Substitutions in a minibinder against a DUF7683 domain

A tyrosine on a beta strand marks this binding site, with a second tyrosine, several acidic side chains and some hydrophobic loop residues around it. The target was a DUF7683 domain-containing protein from Bacteroidota, possibly just one domain of it, and the binder was a helical design of 70 residues. All structures and binding outcomes here were predicted by computation, and none was measured.

Target sequence: MNIVREIVAYQKEGDKFIDSVEIDLSIEKLIEILNVNIEDDPGVYLVYEIDKKQFFKLLELAPELSKINFDEGAIYYECSEIK

Starting binder: MLEDAIEIIEELAEENPDFSPETIKKLIEFIKENQDDPTVSFLIEIILKSSSEKSKIQIIRKLIRVLIEQ

Computed backbone of the complex, before any changes:
């Protein structure tokens, strides 16, 4: 099972993709930052909308997120299986 | 289960003018033809498990990206 976890930015109005950054954070950190309900989503596979506080916590751990302008878009955590 | 996911996609697309009917039709055909693709099947399971309309809309956008990028 090959899982990719990413932070994705979409335009606030419409469905236009802006950019994405793959992140490599532990499940434990994701649960903490995203306030995951582990009874419902222990693998952190669901989609989470990211607020400004959460984004900056993620940015501290994943500096590559500086590529994303939080104020420009609607920011989500997304997970995919590849292969 | 696939039928349920398609129903969700159709209902949300009807409520969201940003989704082109042509793109949604192509997406549904793509999903039906690619049920065995792990990327597609994973996202179908997530859309069914999601409780949030916003989350389901993001899954639809991701499926459209998979369709376009194939």
């Amino acid at each position: 099972m090959n899982i990719v976890r990413e932070i994705v930015a979409y335009q606030k109005e419409g469905d236009k993709f802006i950019d994405s950054v793959e992140i490599d954070l532990s499940i434990e950190k994701l649960i903490e930052i995203l306030n995951v309900n582990i009874e419902d989503d222990p693998g952190v596979y669901l989609v989470y909308e990211i607020d400004k506080k959460q984004f900056f916590k993620l940015l501290e751990l994943a500096p590559e997120l500086s590529k994303i302008n939080f104020d420009e878009g609607a920011i989500y955590y997304e997970c995919s299986e590849i292969k | 289960m696939l039928e349920d996911a398609i129903e969700i996609i159709e209902e949300l697309a009807e409520e969201n003018p940003d989704f082109s009917p042509e793109t949604i039709k192509k997406l549904i055909e793509f999903i039906k033809e690619n049920q065995d693709d792990p990327t597609v099947s994973f996202l179908i399971e997530i859309i069914l498990k999601s409780s949030s309309e916003k989350s389901k809309i993001q899954i639809i956008r991701k499926l459209i990206r998979v369709l376009i990028e194939q």

The binder met the target mainly through helices 3 and 4. Each mutant was made from, and compared with, the best design so far, called the parent sequence. Substitutions always refer to the binder.

1. T39Y, in helix 3, was computed to be unfavorable. Thr39 had hydrogen-bonded to the backbone of target Glu81, and with tyrosine no reliable complex emerged. The long ring probably could not place its hydroxyl where the short threonine had.

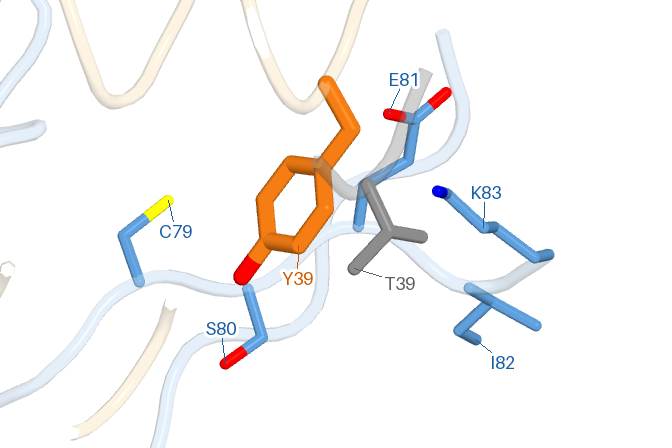
T39Y near target Ser80, Glu81 and Ile82, with the old side chain gray, the new one orange and target residues blue. Throughout, dashed lines are the polar contacts of just the one model drawn; the text counts only contacts that most of the models share.

2. R65W, in helix 4, gave a poorer predicted binder. Arg65 had rested against target Phe17. Tryptophan might seem a natural partner for that ring, but the mutant had no dependable binding mode, perhaps because the acidic surroundings suited a flexible cation better.

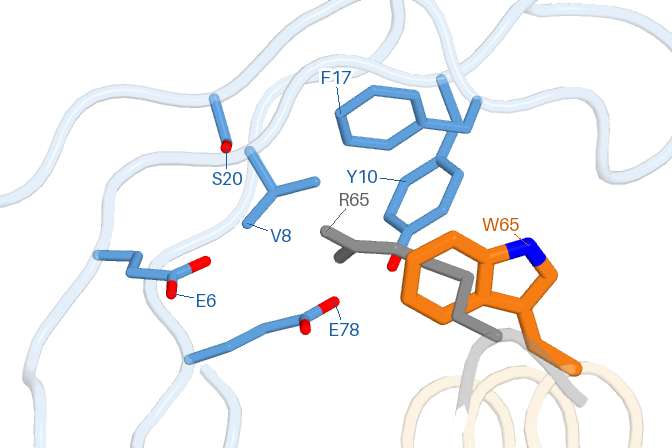
R65W with target Tyr10, Phe17 and Glu78.

3. Q58F, also in helix 4, was computed to be unfavorable. Gln58 had lain against target Tyr10, Val47 and Tyr76, hydrogen-bonding to the last. Phenylalanine cannot make that bond, and the model could not place the mutant with confidence.

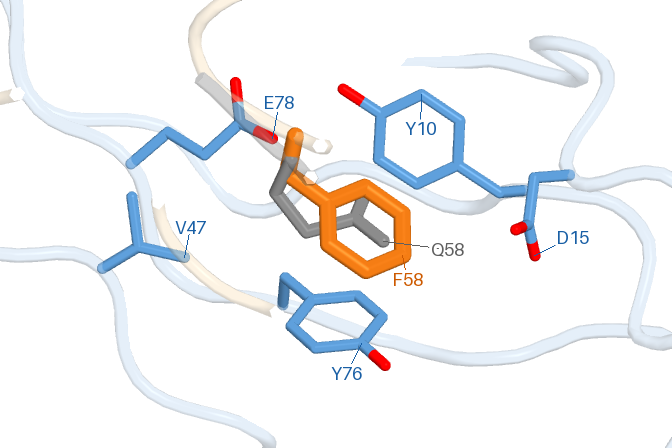
Q58F among target Tyr10, Val47 and Tyr76.

4. Q58R produced a far better predicted binder and became the parent sequence. Arg58 kept the packing on target Tyr10, Val47 and Tyr76 and traded the hydrogen bond for a salt bridge to Asp15. Binder Arg65 also gained a bridge to target Glu78, and Ser55 settled against target Val47. Arginine likely suited the spot because it can lie along aromatic rings while its tip reaches an acid.

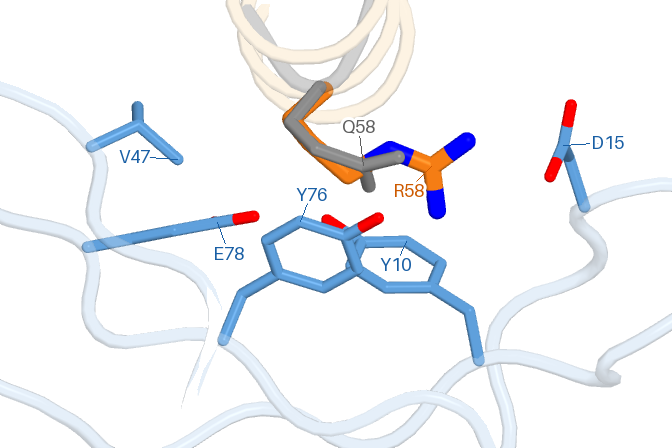
Q58R with target Tyr10, Asp15, Val47 and Tyr76.

5. R61Q, about a turn further along helix 4, was computed to be favorable and was kept. Arg61 had merely leaned on target Asp15, whereas Gln61 hydrogen-bonded to that residue's backbone and packed on Tyr10. Binder Lys54 now formed a salt bridge with Asp15, so removing a competing positive charge may have helped.

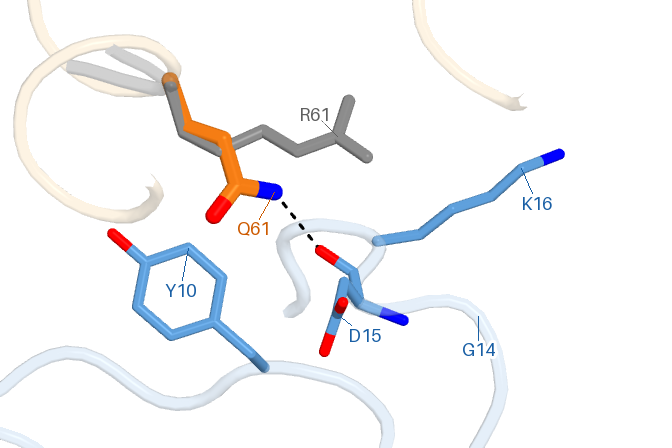
R61Q beside target Tyr10 and Asp15.

6. With R65P, the design was a much poorer predicted binder. By now Arg65 hydrogen-bonded to target Tyr10, packed on Phe17 and paired with Glu78. Proline offers none of this reach or charge and tends to disrupt helices, which could explain why no credible complex was found.

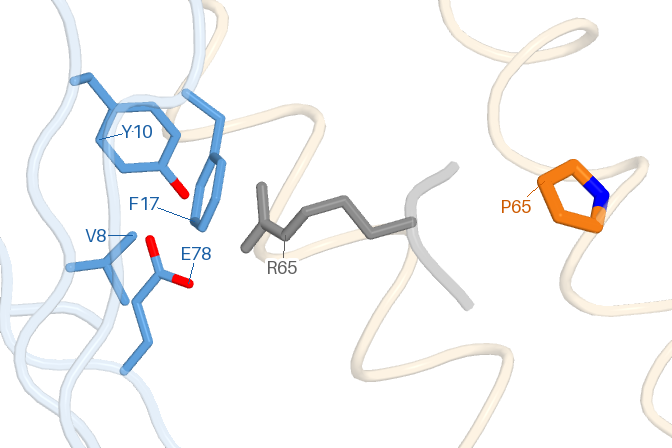
R65P laid onto the earlier design's pose, with target Tyr10, Phe17 and Glu78.

7. D18Q/R58Y was computed to be strongly unfavorable. Asp18, in a binder loop, had only grazed target Gly14, while Arg58 had bridged to target Asp15 from between the tyrosines. The mutant's placement was uncertain. Losing arginine was the likelier cause, though the two substitutions were not separated.

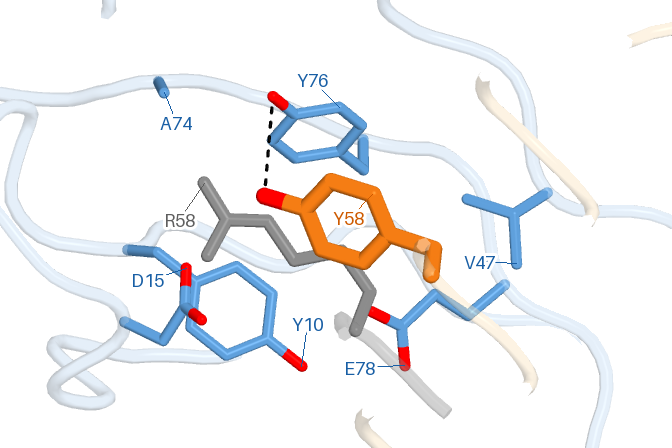
R58Y with target Tyr10, Asp15, Val47 and Tyr76.

8. Q61K made a far poorer predicted binder. Lys61 formed a salt bridge with target Asp15 but gave up glutamine's backbone hydrogen bond and its contact with Tyr10. Binder Lys54 lost its own bridge to Asp15, although Lys62 gained a hydrogen bond to target Ser80. As with Arg61, a cation here seemed to compete for an acid that its neighbors could already serve.

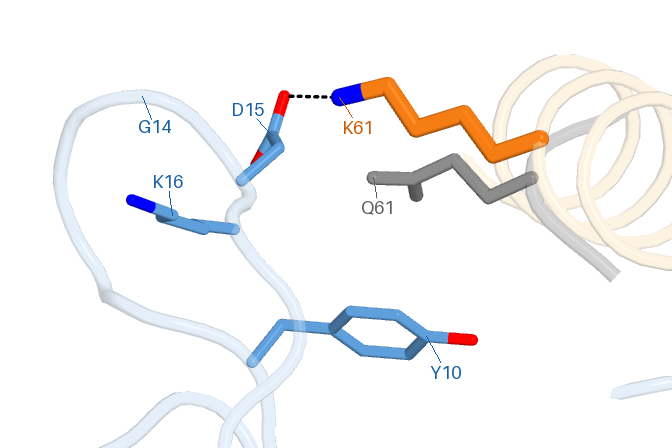
Q61K beside target Tyr10 and Asp15.

9. K54G/R58Y/R65G, all in helix 4, was computed to be highly unfavorable. It removed the bridges from Lys54 and Arg58 to target Asp15 and from Arg65 to target Glu78, and no convincing complex remained. Glycines may also have loosened the helix, so no single substitution could be blamed.

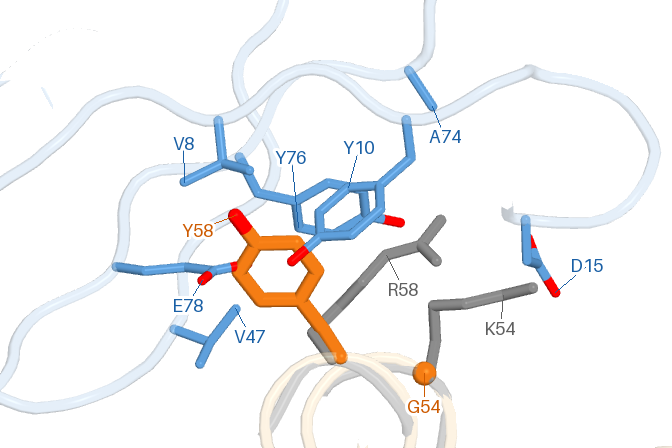
R58Y and K54G laid onto the earlier design's pose, with target Tyr10, Asp15 and Tyr76.

10. S50T/S55A left predicted binding about the same and was not kept. Binder loop residue 50 only brushed target Leu46 as either serine or threonine. In helix 4, Ala55 packed on target Val47 as serine had, while Arg58 lost its contact with that valine.

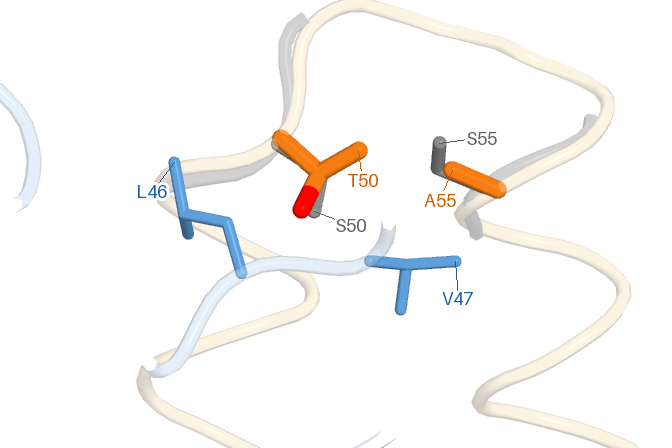
S55A and S50T near target Leu46 and Val47.

11. S55A alone was computed to be favorable and entered the parent sequence. The contact with target Val47 persisted, and Arg58 lost nothing this time. Alanine plausibly suited both the hydrophobic partner and the helix better than serine, and S50T may have masked that benefit in the previous mutant.

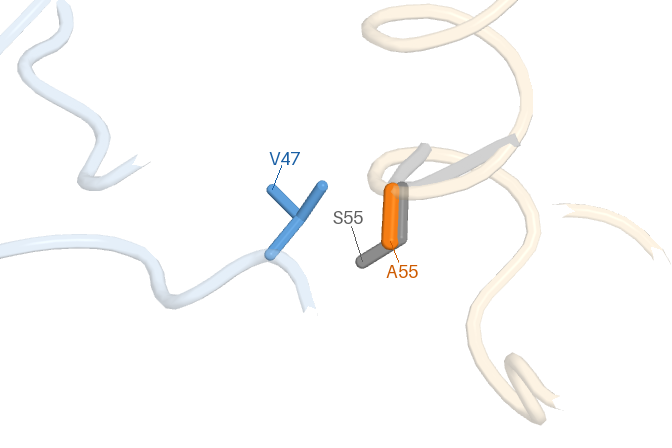
S55A against target Val47.

12. M1S/D18N yielded a better predicted binder and was carried forward. The binder's first residue made no lasting target contact in either form. Asp18 had touched target Gly14 with its charge close to Asp15, while neutral Asn18 kept the packing and hydrogen-bonded to the Gly14 backbone. Relief of repulsion was a reasonable explanation, but D18N was not tested alone.

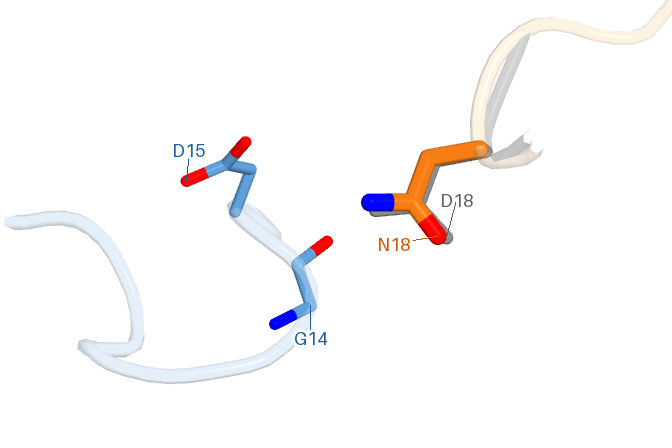
D18N beside target Gly14 and Asp15.

13. S41E, in helix 3, was computed to be unfavorable. Neither side chain held a contact with the target. Binder Phe42 slipped off target Met1 and Arg58 off target Val47, while binder Leu43 gained a contact with target Ser80. Extra negative charge may have been unwelcome near an acidic protein, but the contacts gave no direct explanation.

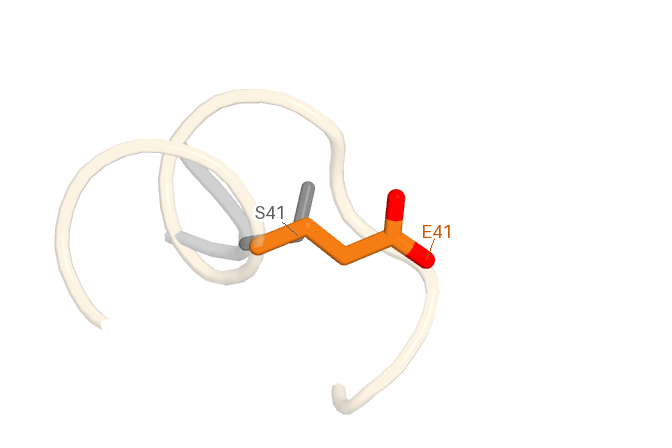
S41E, with no target residue close enough to draw.

14. T39N/F42K/K62S was a far poorer predicted binder. In helix 3, Thr39 had held the target's Glu81 backbone, and Phe42 had covered a patch including Ile3, Tyr45 and Cys79. In helix 4, Lys62 had bridged to target Glu6 and Glu78. With all three replaced there was no trustworthy binding mode, and their individual costs stayed unknown.

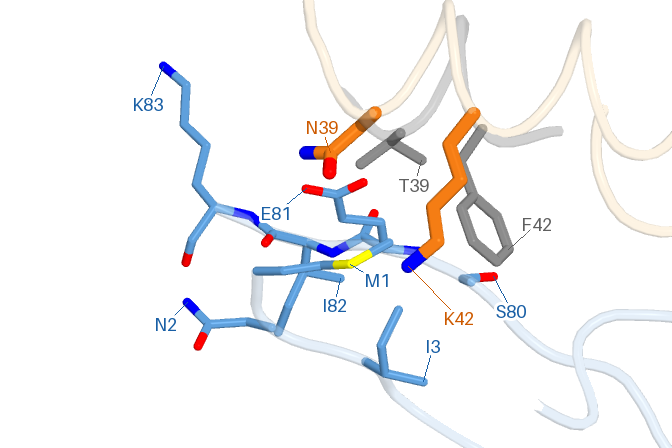
F42K and T39N laid onto the earlier design's pose, with target Ile3, Ser80 and Glu81.

15. K32R, in helix 2, was computed to be essentially neutral and was dropped. It exchanged one cation for another at a position that did not engage the target.

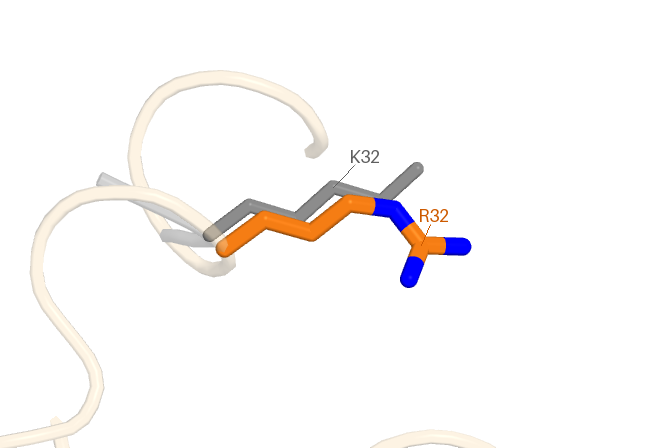
K32R, with no target residue near enough to show.

16. For S51K/E53P/V66Y, the computed effect was favorable, and this mutant became the parent sequence. Position 51 lay in a loop and the others in helix 4, and none touched the target steadily before or after, so contacts did not explain the gain. A more positive net charge, or proline steadying the start of the helix, could have contributed.

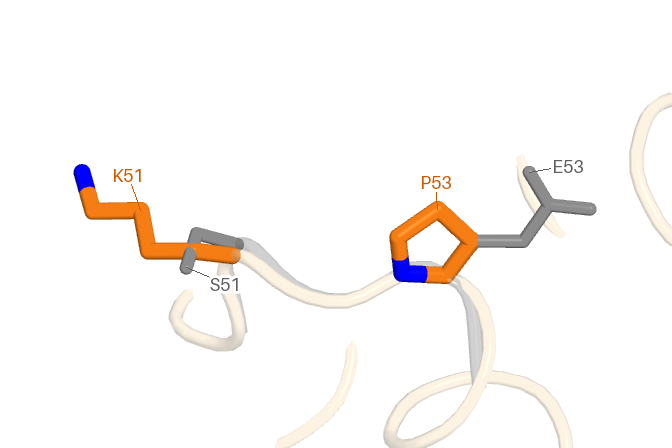
S51K and E53P, with no target residue within drawing range.

17. D4E, in helix 1, made no appreciable difference to predicted binding and was not retained. The charge was conserved, and neither acid made a persistent contact with the target.

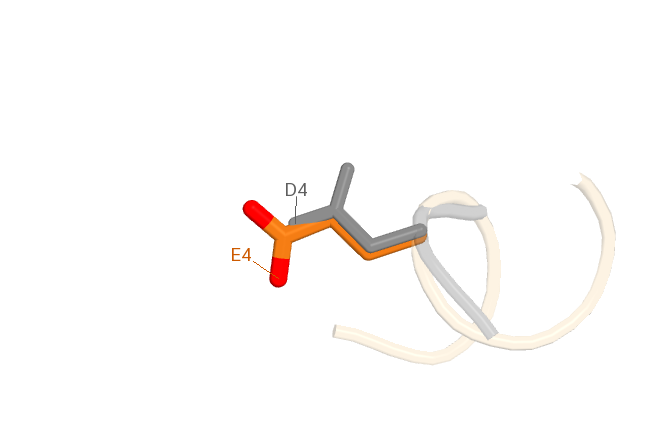
D4E, with no target residue nearby to draw.

18. N16H/F42H resulted in a poorer predicted binder. In the loop, His16 packed on and hydrogen-bonded to target Asp15, which Asn16 had scarcely reached. In helix 3, His42 kept phenylalanine's contacts with target Tyr45, Cys79, Ser80 and Glu81 but lost Ile3. The smaller, more polar ring may have cost more than the new bond returned, though neither substitution was tried alone.

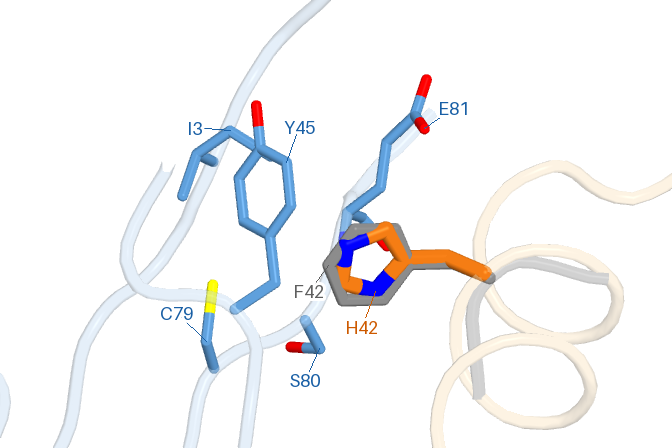
F42H with target Ile3, Tyr45, Cys79, Ser80 and Glu81.

19. R58Q was computed to be strongly unfavorable. Gln58 still lay against target Tyr10 and Tyr76 but lost Val47 and the salt bridge to Asp15. Binder Lys62 stopped packing on target Glu78, and new contacts from Leu43 to target Ser80 and Gln61 to target Asp15 did not compensate. This reversal of mutant 4 supported the value of arginine's length and charge.

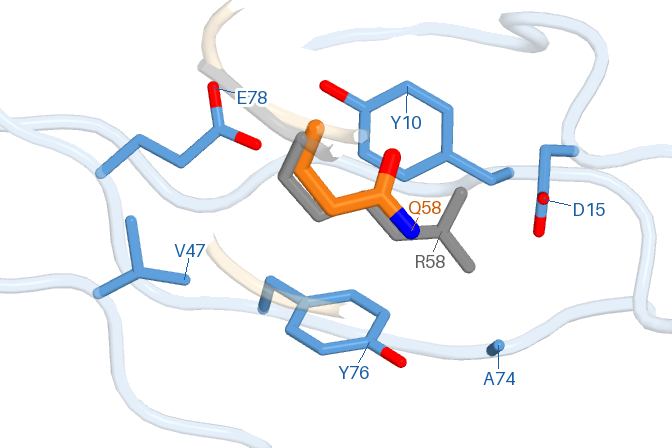
R58Q with target Tyr10, Asp15, Val47 and Tyr76.

The best design overall was mutant 16, carrying M1S/D18N/S51K/E53P/S55A/Q58R/R61Q/V66Y. It was a far better predicted binder than the start, with a confidently modelled interface.

Final binder: SLEDAIEIIEELAEENPNFSPETIKKLIEFIKENQDDPTVSFLIEIILKSKSPKAKIRIIQKLIRYLIEQ

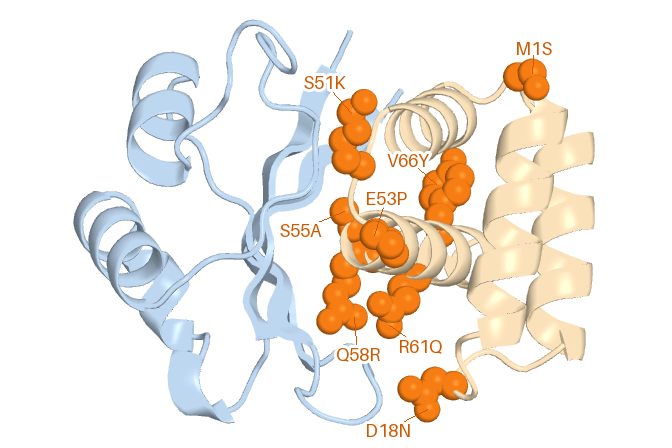
The final complex, with the target pale blue, the binder pale orange and side chains that differ from the start as orange spheres.

For this target, the predictions favored a helix presenting long cations to its acids. The clearest preference was arginine at binder position 58, packed on target Tyr10, Val47 and Tyr76 and paired with Asp15. Binder Lys54 shared that aspartate, Lys62 met target Glu6 and Glu78, and Arg65 reached target Tyr10, Phe17 and Glu78. Neutral amides suited the target's Gly14 and Asp15 backbone, with glutamine at binder position 61 and probably asparagine at 18.

The favored design also set Ala55 and Ile59 against target Val47, Ile46 against target Tyr45 and Leu46, and Phe42 over the patch around target Ile3 and Tyr45, while small, polar Thr39 held the target's Glu81 backbone. The predictions argued against aromatic rings at binder positions 39, 58 and 65, proline at 65, a cation at 61 and glutamate at 41. With less certainty, they also disfavored an acid at 18 and polar replacements for Phe42.